Design review of a minibinder against 7,8-dihydroneopterin aldolase

An exposed phenylalanine near the end of a helix was the most distinctive residue of this site on bacterial 7,8-dihydroneopterin aldolase, an enzyme of folate synthesis. Beside it ran a strip of aliphatic side chains bordered by charged ones. All structures and binding effects described here were computed, not measured.

Target sequence: MSDVIEIRGLRVSAIVGVLPEERDREQPLVIDLDLERPFGASATSDDVASTTNYAVVLALVESIVIEGRFQLLETLAHRAARAVLDFDHDIVWVRLRAHKVRPPVPQDVATLGVSCTLHRDT

Starting binder, 75 residues: ENFLEKLAKALLRVYRDEKDPEFLAKTLLRVYKFFGFKAEDFKKELEEAFKAGIEGDEEKFYRILGEVSKKLLSQ

Predicted complex (target, then binder):
């Protein structure tokens, strides 16, 4: 049995992409995360330690995405997931999904995104 | 090592090869602000710390980071 923390629908407005219009204007992104981390010690503290861990992950991911101004979604996802993994050594793996809410393509797609999974020791 | 210092260390490890201390300082300041710290005045100190860390001067990185984190925790 593995304990997984699920974060869904983190909305961030950020510069990302290679198109000239993407370099000049923020676009809405949605970020989902899964991370396997034992609940043990956090469950006994009842609220504060678990809240701090979630809040740290959210703040770290959001800040990297905003300040990174990445060209590729793949880079954004990998760098954000890596930072989460490096911050909390009890995390076994991180999966981060990032997608553009309004992808700048001529096709009629709902979203366009990437998913990155990193295991400890990768 | 307190959580403020752990955040800085994690950012340095991920981004050392980008050699961009201003990005690292701005990113860290945004995280600190999220947690309610009034850290805006420490941008230049954090840039200096990250520059040192990028250059391999870990003693200087941790010294400056420790000074900043101590001041922030005493707010």
């Amino acid at each position: 049995m593995s304990d997984v923390i699920e974060i869904r629908g983190l909305r961030v407005s950020a510069i990302v992409g290679v198109l000239p219009e993407e370099r000049d204007r923020e676009q809405p992104l949605v970020i989902d995360l899964d991370l396997e981390r034992p609940f043990g010690a956090s469950a006994t503290s009842d609220d504060v330690a678990s809240t701090t861990n979630y809040a740290v992950v959210l703040a770290l991911v959001e800040s990297i995405v905003i300040e990174g101004r990445f060209q590729l979604l793949e880079t954004l996802a990998h760098r954000a997931a890596r930072a989460v993994l490096d911050f909390d050594h009890d995390i076994v793996w991180v999966r981060l999904r990032a997608h553009k809410v309004r992808p700048p393509v001529p096709q009629d797609v709902a979203t366009l995104g990437v998913s990155c999974t990193l295991h400890r020791d990768t | 090592e307190n959580f403020l210092e752990k955040l800085a260390k994690a950012l340095l490890r991920v981004y050392r090869d980008e050699k961009d201390p201003e990005f690292l300082a701005k990113t860290l300041l945004r995280v600190y602000k999220f947690f309610g710290f009034k850290a805006e005045d420490f941008k230049k100190e954090l840039e200096e710390a990250f520059k040192a860390g990028i250059e391999g001067d870990e003693e200087k990185f941790y010294r400056i980071l420790g000074e900043v984190s101590k001041k922030l925790l005493s707010q």

The binder's first helix lay across target Phe87 and reached along to Asp86 and Arg79. Its second helix followed the target from Ala55 to Gly68. Each variant made one edit to the best design so far and was compared with that design.

1. Against the target, the Tyr15→Met variant was predicted to perform worse than the starting design. Tyr15, on the binder's first helix, had rested against target Ile64 and Arg79. The variant could not be placed reliably, so it is only an inference that a flexible methionine covered this patch less well than a broad ring.

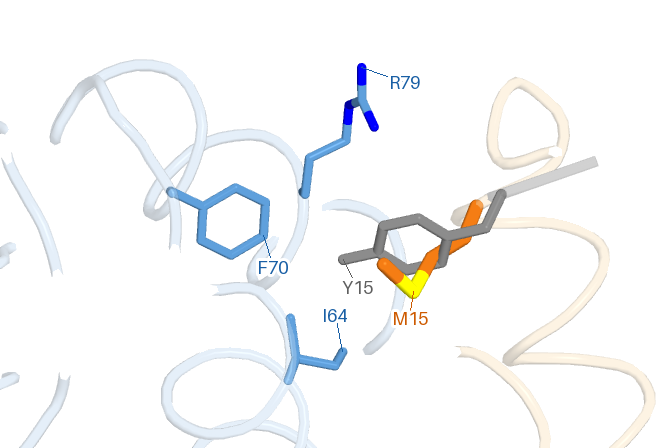
Tyr15→Met is laid onto the earlier pose, with the old side chain gray, the new one orange and target Ile64, Phe70 and Arg79 blue. Dashes in these pictures mark polar contacts in a single prediction; the discussion ignores those that don't recur across predictions.

2. Arg30→Lys probably impaired binding, according to the prediction. On the binder's second helix, Arg30 had lain along target Ser63 and Ile66 and formed a salt bridge with Glu67. Lysine kept the charge but gave no dependable pose, suggesting that arginine's reach or flat guanidinium group mattered too.

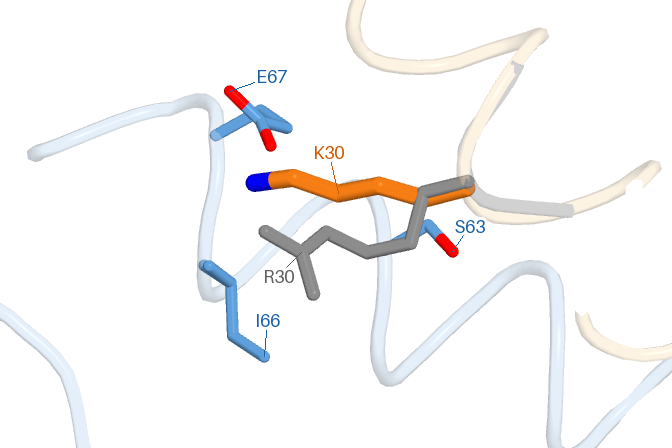
Arg30→Lys is laid onto the earlier pose beside target Ser63, Ile66 and Glu67.

3. Modelled engagement of the target by the Lys26→His variant waned. Binder Lys26 had leaned on target Glu67, and the variant's placement was uncertain. Histidine, shorter and mostly uncharged, was plausibly a poorer partner for that carboxylate.

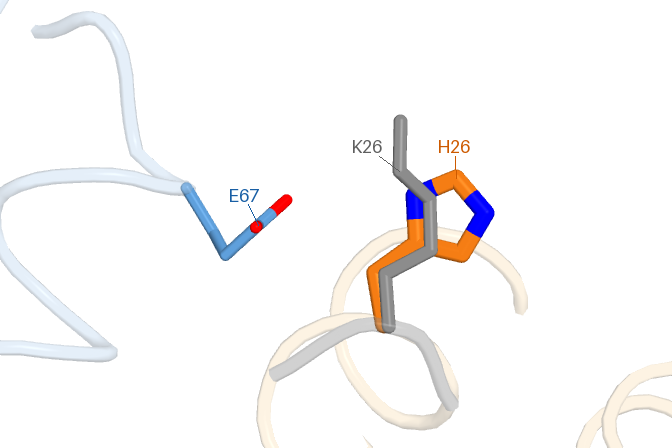
Lys26→His is shown with target Glu67.

4. Taken on its own, Phe23→Asp appeared to disfavor predicted binding. The binder's ring had covered target Glu67 and Gly68, and no trustworthy arrangement emerged for its replacement. Aspartate presumably gave up nonpolar cover while bringing a negative charge near the glutamate. The starting design remained the best so far.

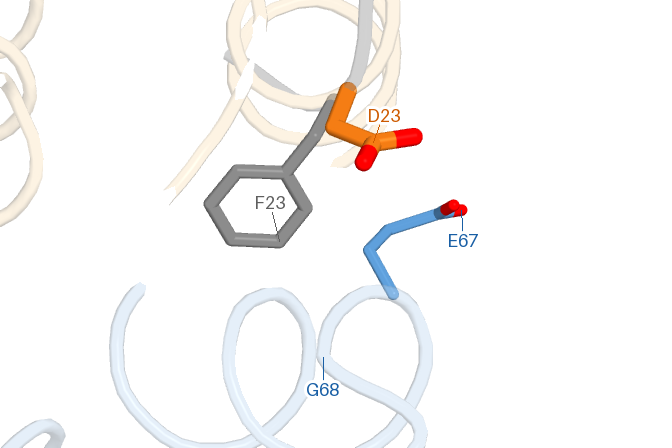
Phe23→Asp is laid onto the earlier pose near target Glu67 and Gly68.

5. The Lys26→Arg variant was predicted to perform better than the starting design and was carried forward. Arginine kept the contact with target Glu67 and added a salt bridge to it, although binder Leu11 lost touch with target Ile64. The longer side chain probably brought its charge to the carboxylate more readily than lysine had.

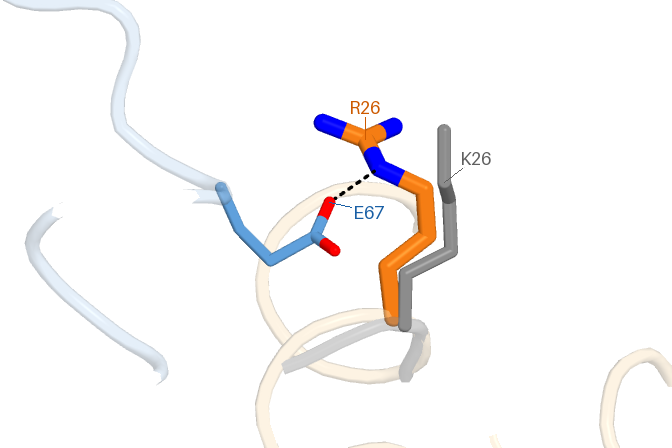
Lys26→Arg is shown with target Glu67.

6. Arg30→Lys, now alongside binder Arg26, probably impaired binding severely, as computed. Arg30 had still spanned target Ser63, Ile66 and Glu67, whereas the lysine variant found no convincing position. The neighboring arginine's salt bridge to Glu67 apparently could not compensate.

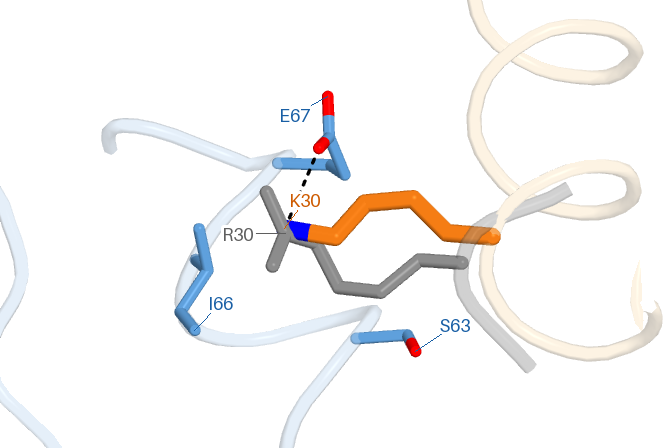
Arg30→Lys is shown with target Ser63, Ile66 and Glu67.

7. Predicted engagement by the Phe34→Asp variant intensified, and the edit was kept. Binder Phe34 had touched target Ala59, while the aspartate sat near target Glu62, a like-charge pairing that did not explain the gain. Elsewhere, binder Thr27 gained a backbone hydrogen bond with target Ser63, and binder Val31 left target Leu60. Removing the bulky ring may have let the second helix settle differently.

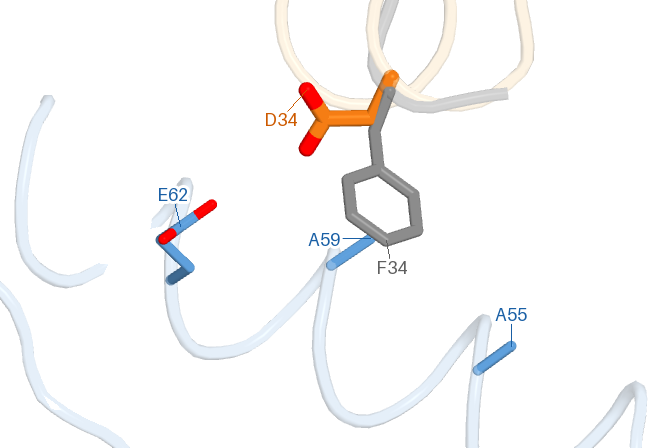
Phe34→Asp is shown with target Ala55, Ala59 and Glu62.

8. By itself, Arg13→Phe appeared to disfavor modelled binding and was dropped. The ring still touched target Asp86 but could not reproduce arginine's salt bridge to it. That loss seemed to outweigh a new contact between binder Leu11 and target Leu60.

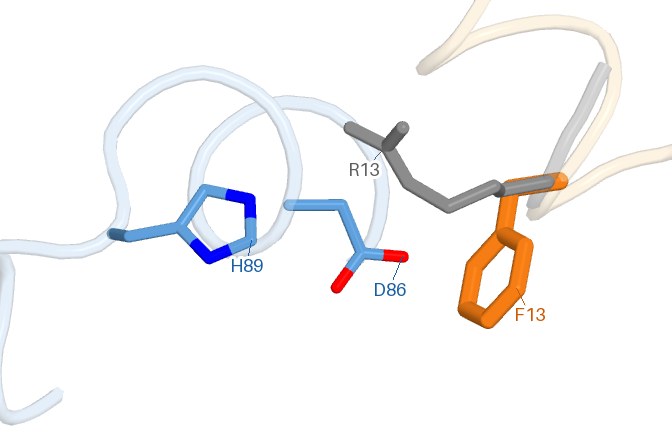
Arg13→Phe is shown with target Asp86 and His89.

9. With binder Arg26 and Asp34 in place, the Arg30→Lys variant was predicted to perform far worse than the best design so far. Lysine still met target Ser63 and Ile66, but its salt bridge went to Glu62 instead of Glu67. Binder Arg26 stopped packing against Glu67, while target Arg79 lost its packing with binder Glu18 and the hydrogen bond between its backbone and binder Tyr15. Although binder Leu11 gained target Leu60 and Ile64, the change of charge partner may have unsettled the wider interface.

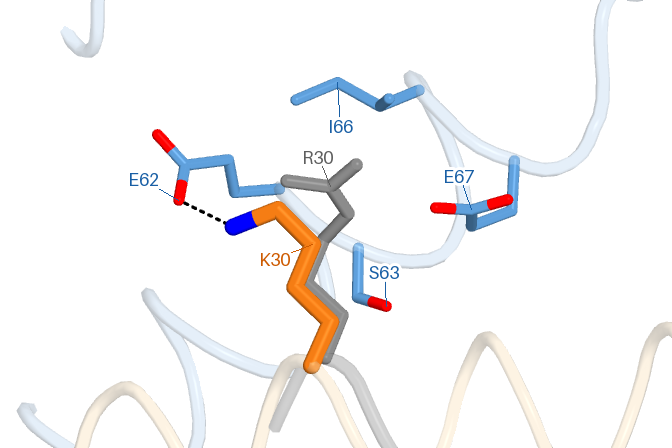
Arg30→Lys is shown with target Glu62, Ser63, Ile66 and Glu67.

10. Thr27→His was expected to impair binding greatly. Binder Thr27 had nestled against target Ser63 and Ile64, with a backbone hydrogen bond to the serine. No reliable complex was obtained with histidine, whose ring was likely too large for so close an approach between helices.

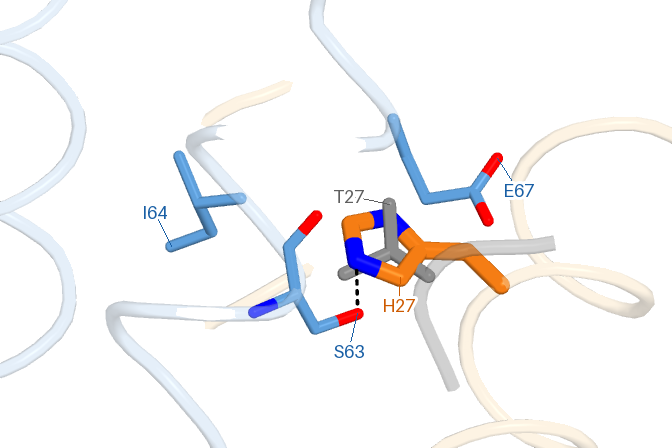
Thr27→His is shown with target Ser63, Ile64 and Glu67.

11. Computed engagement by the Arg30→Val variant waned sharply, and its pose remained unresolved. Arginine had supplied both a long surface against target Ser63 and Ile66 and a charge for Glu67. Short, branched and neutral, valine seemed ill suited to either role.

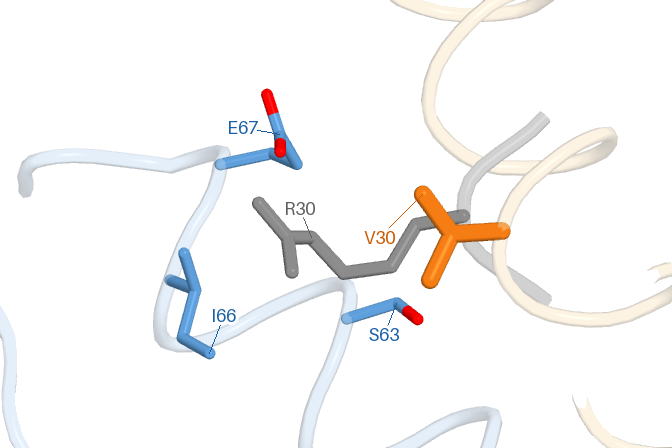
Arg30→Val is shown with target Ser63, Ile66 and Glu67.

12. Taken alone, Phe23→Leu appeared to favor predicted binding, and it joined the retained edits. Leucine stayed against target Glu67 but no longer reached Gly68. On the binder's first helix, Phe3, Leu11 and Val14 picked up target Phe87, Ile64 and Arg79, respectively. Binder Arg13 and Val14 ceased packing against target Asp86, and binder Tyr15 lost its hydrogen bond to the Arg79 backbone. A smaller side chain that stayed nonpolar, unlike aspartate, perhaps allowed a better overall fit.

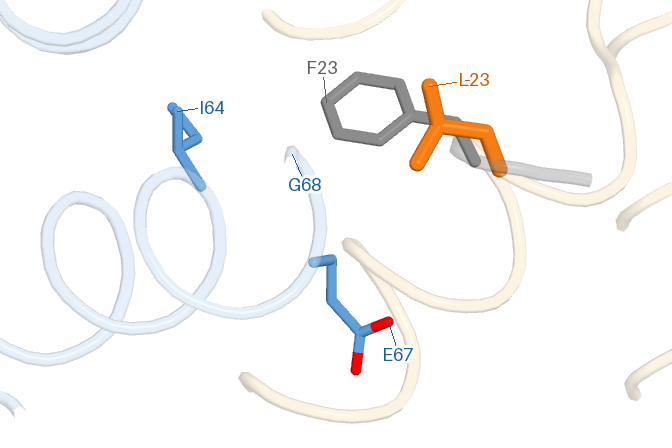
Phe23→Leu is shown with target Ile64, Glu67 and Gly68.

13. Against the target, the Ala10→Glu variant performed far worse in the prediction than the best design so far. Binder Ala10 had fitted against target Asp86 and Phe87. Glutamate retained only Phe87, which in turn lost binder Phe3. A new hydrogen bond from binder Lys6 to the Phe87 backbone did not compensate, nor did binder Tyr15 meeting target Ile64. Crowding was a likely cause, perhaps with repulsion from Asp86.

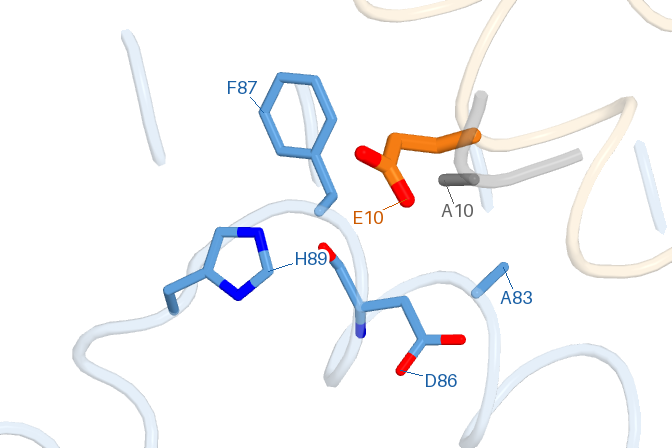
Ala10→Glu is shown with target Ala83, Asp86, Phe87 and His89.

14. Ala10→His probably impaired binding heavily, as modelled. Histidine likewise kept target Phe87 and lost Asp86, while binder Phe3 and Leu11 came away from target Phe87 and Ile64. Binder Val14 and Tyr15 gained target Asp86 and Ile64, respectively. Such a setback from a largely neutral residue pointed to size more than charge.

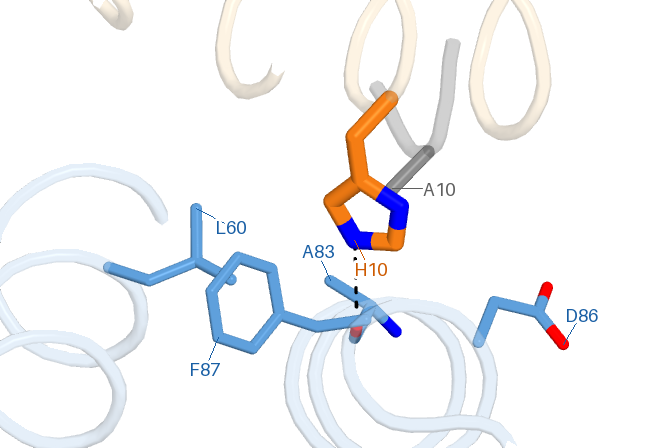
Ala10→His is shown with target Leu60, Ala83, Asp86 and Phe87.

15. Predicted engagement by the Phe35→Leu variant strengthened, making it the best design so far. Leucine covered target Ala55, Val56 and Ala59 just as the ring had, and binder Val31 regained target Leu60. This patch of small aliphatic residues seemed to suit a more compact hydrophobic partner.

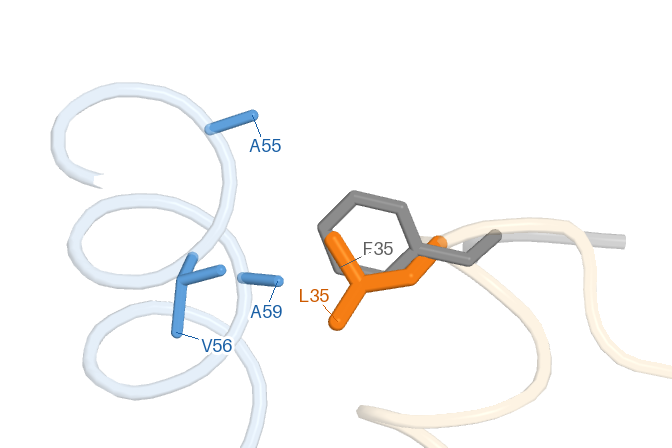
Phe35→Leu is shown with target Ala55, Val56 and Ala59.

16. On its own, Ala10→Phe appeared to disfavor computed binding strongly and was not kept. Alanine had sat against target Asp86 and Phe87, but the variant had no credible placement. As with glutamate and histidine, there was probably too little room, even for a ring chemically compatible with Phe87.

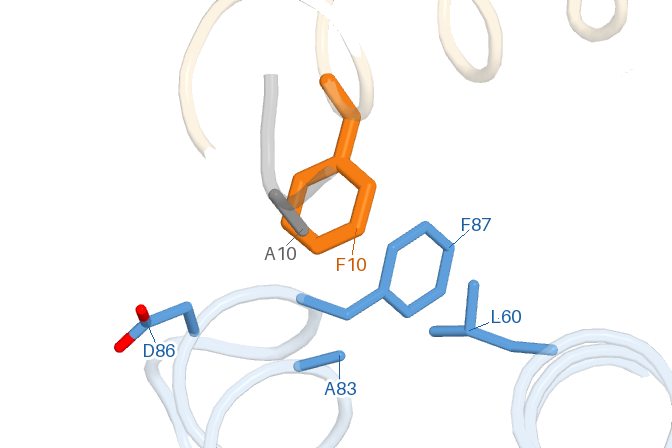
Ala10→Phe is shown with target Leu60, Ala83, Asp86 and Phe87.

The best design overall was variant 15, which combined Phe23→Leu, Lys26→Arg, Phe34→Asp and Phe35→Leu. It was predicted to bind far better than the start, with a confidently modelled interface.

Final binder: ENFLEKLAKALLRVYRDEKDPELLARTLLRVYKDLGFKAEDFKKELEEAFKAGIEGDEEKFYRILGEVSKKLLSQ

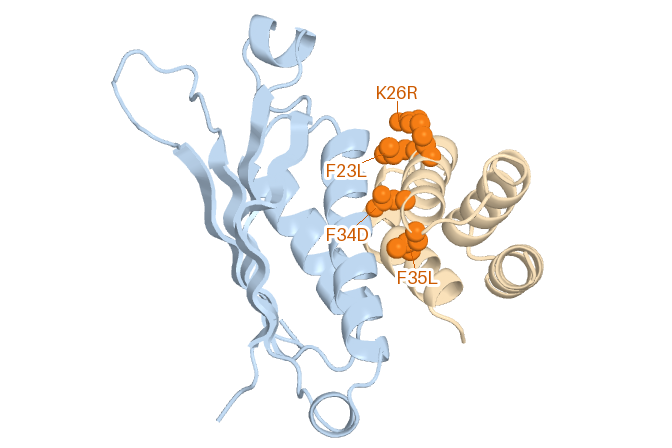
The final complex is shown with the target pale blue, the binder pale orange and the side chains that differ from the start as orange spheres.

On the binder's first helix, the predictions favored a small alanine at position 10 against target Asp86 and Phe87, and an arginine at 13 rather than a ring. Binder Phe3, Leu7, Leu11 and Val14 supplied nonpolar contacts, and Glu18 paired with target Arg79, though none of these was varied. Tyrosine outperformed methionine at 15 but made no contact in the final model.

On the second helix, they favored arginines at 26 and 30 for target Glu67, a compact threonine at 27 against target Ser63, and leucines over phenylalanines at 23 and 35. Aspartate was preferred to phenylalanine at 34, for reasons that stayed unclear. The changes most worth avoiding were added bulk at binder positions 10 or 27 and replacement of Arg30, even by lysine, followed by aspartate at 23 or histidine at 26 near the target's Glu67.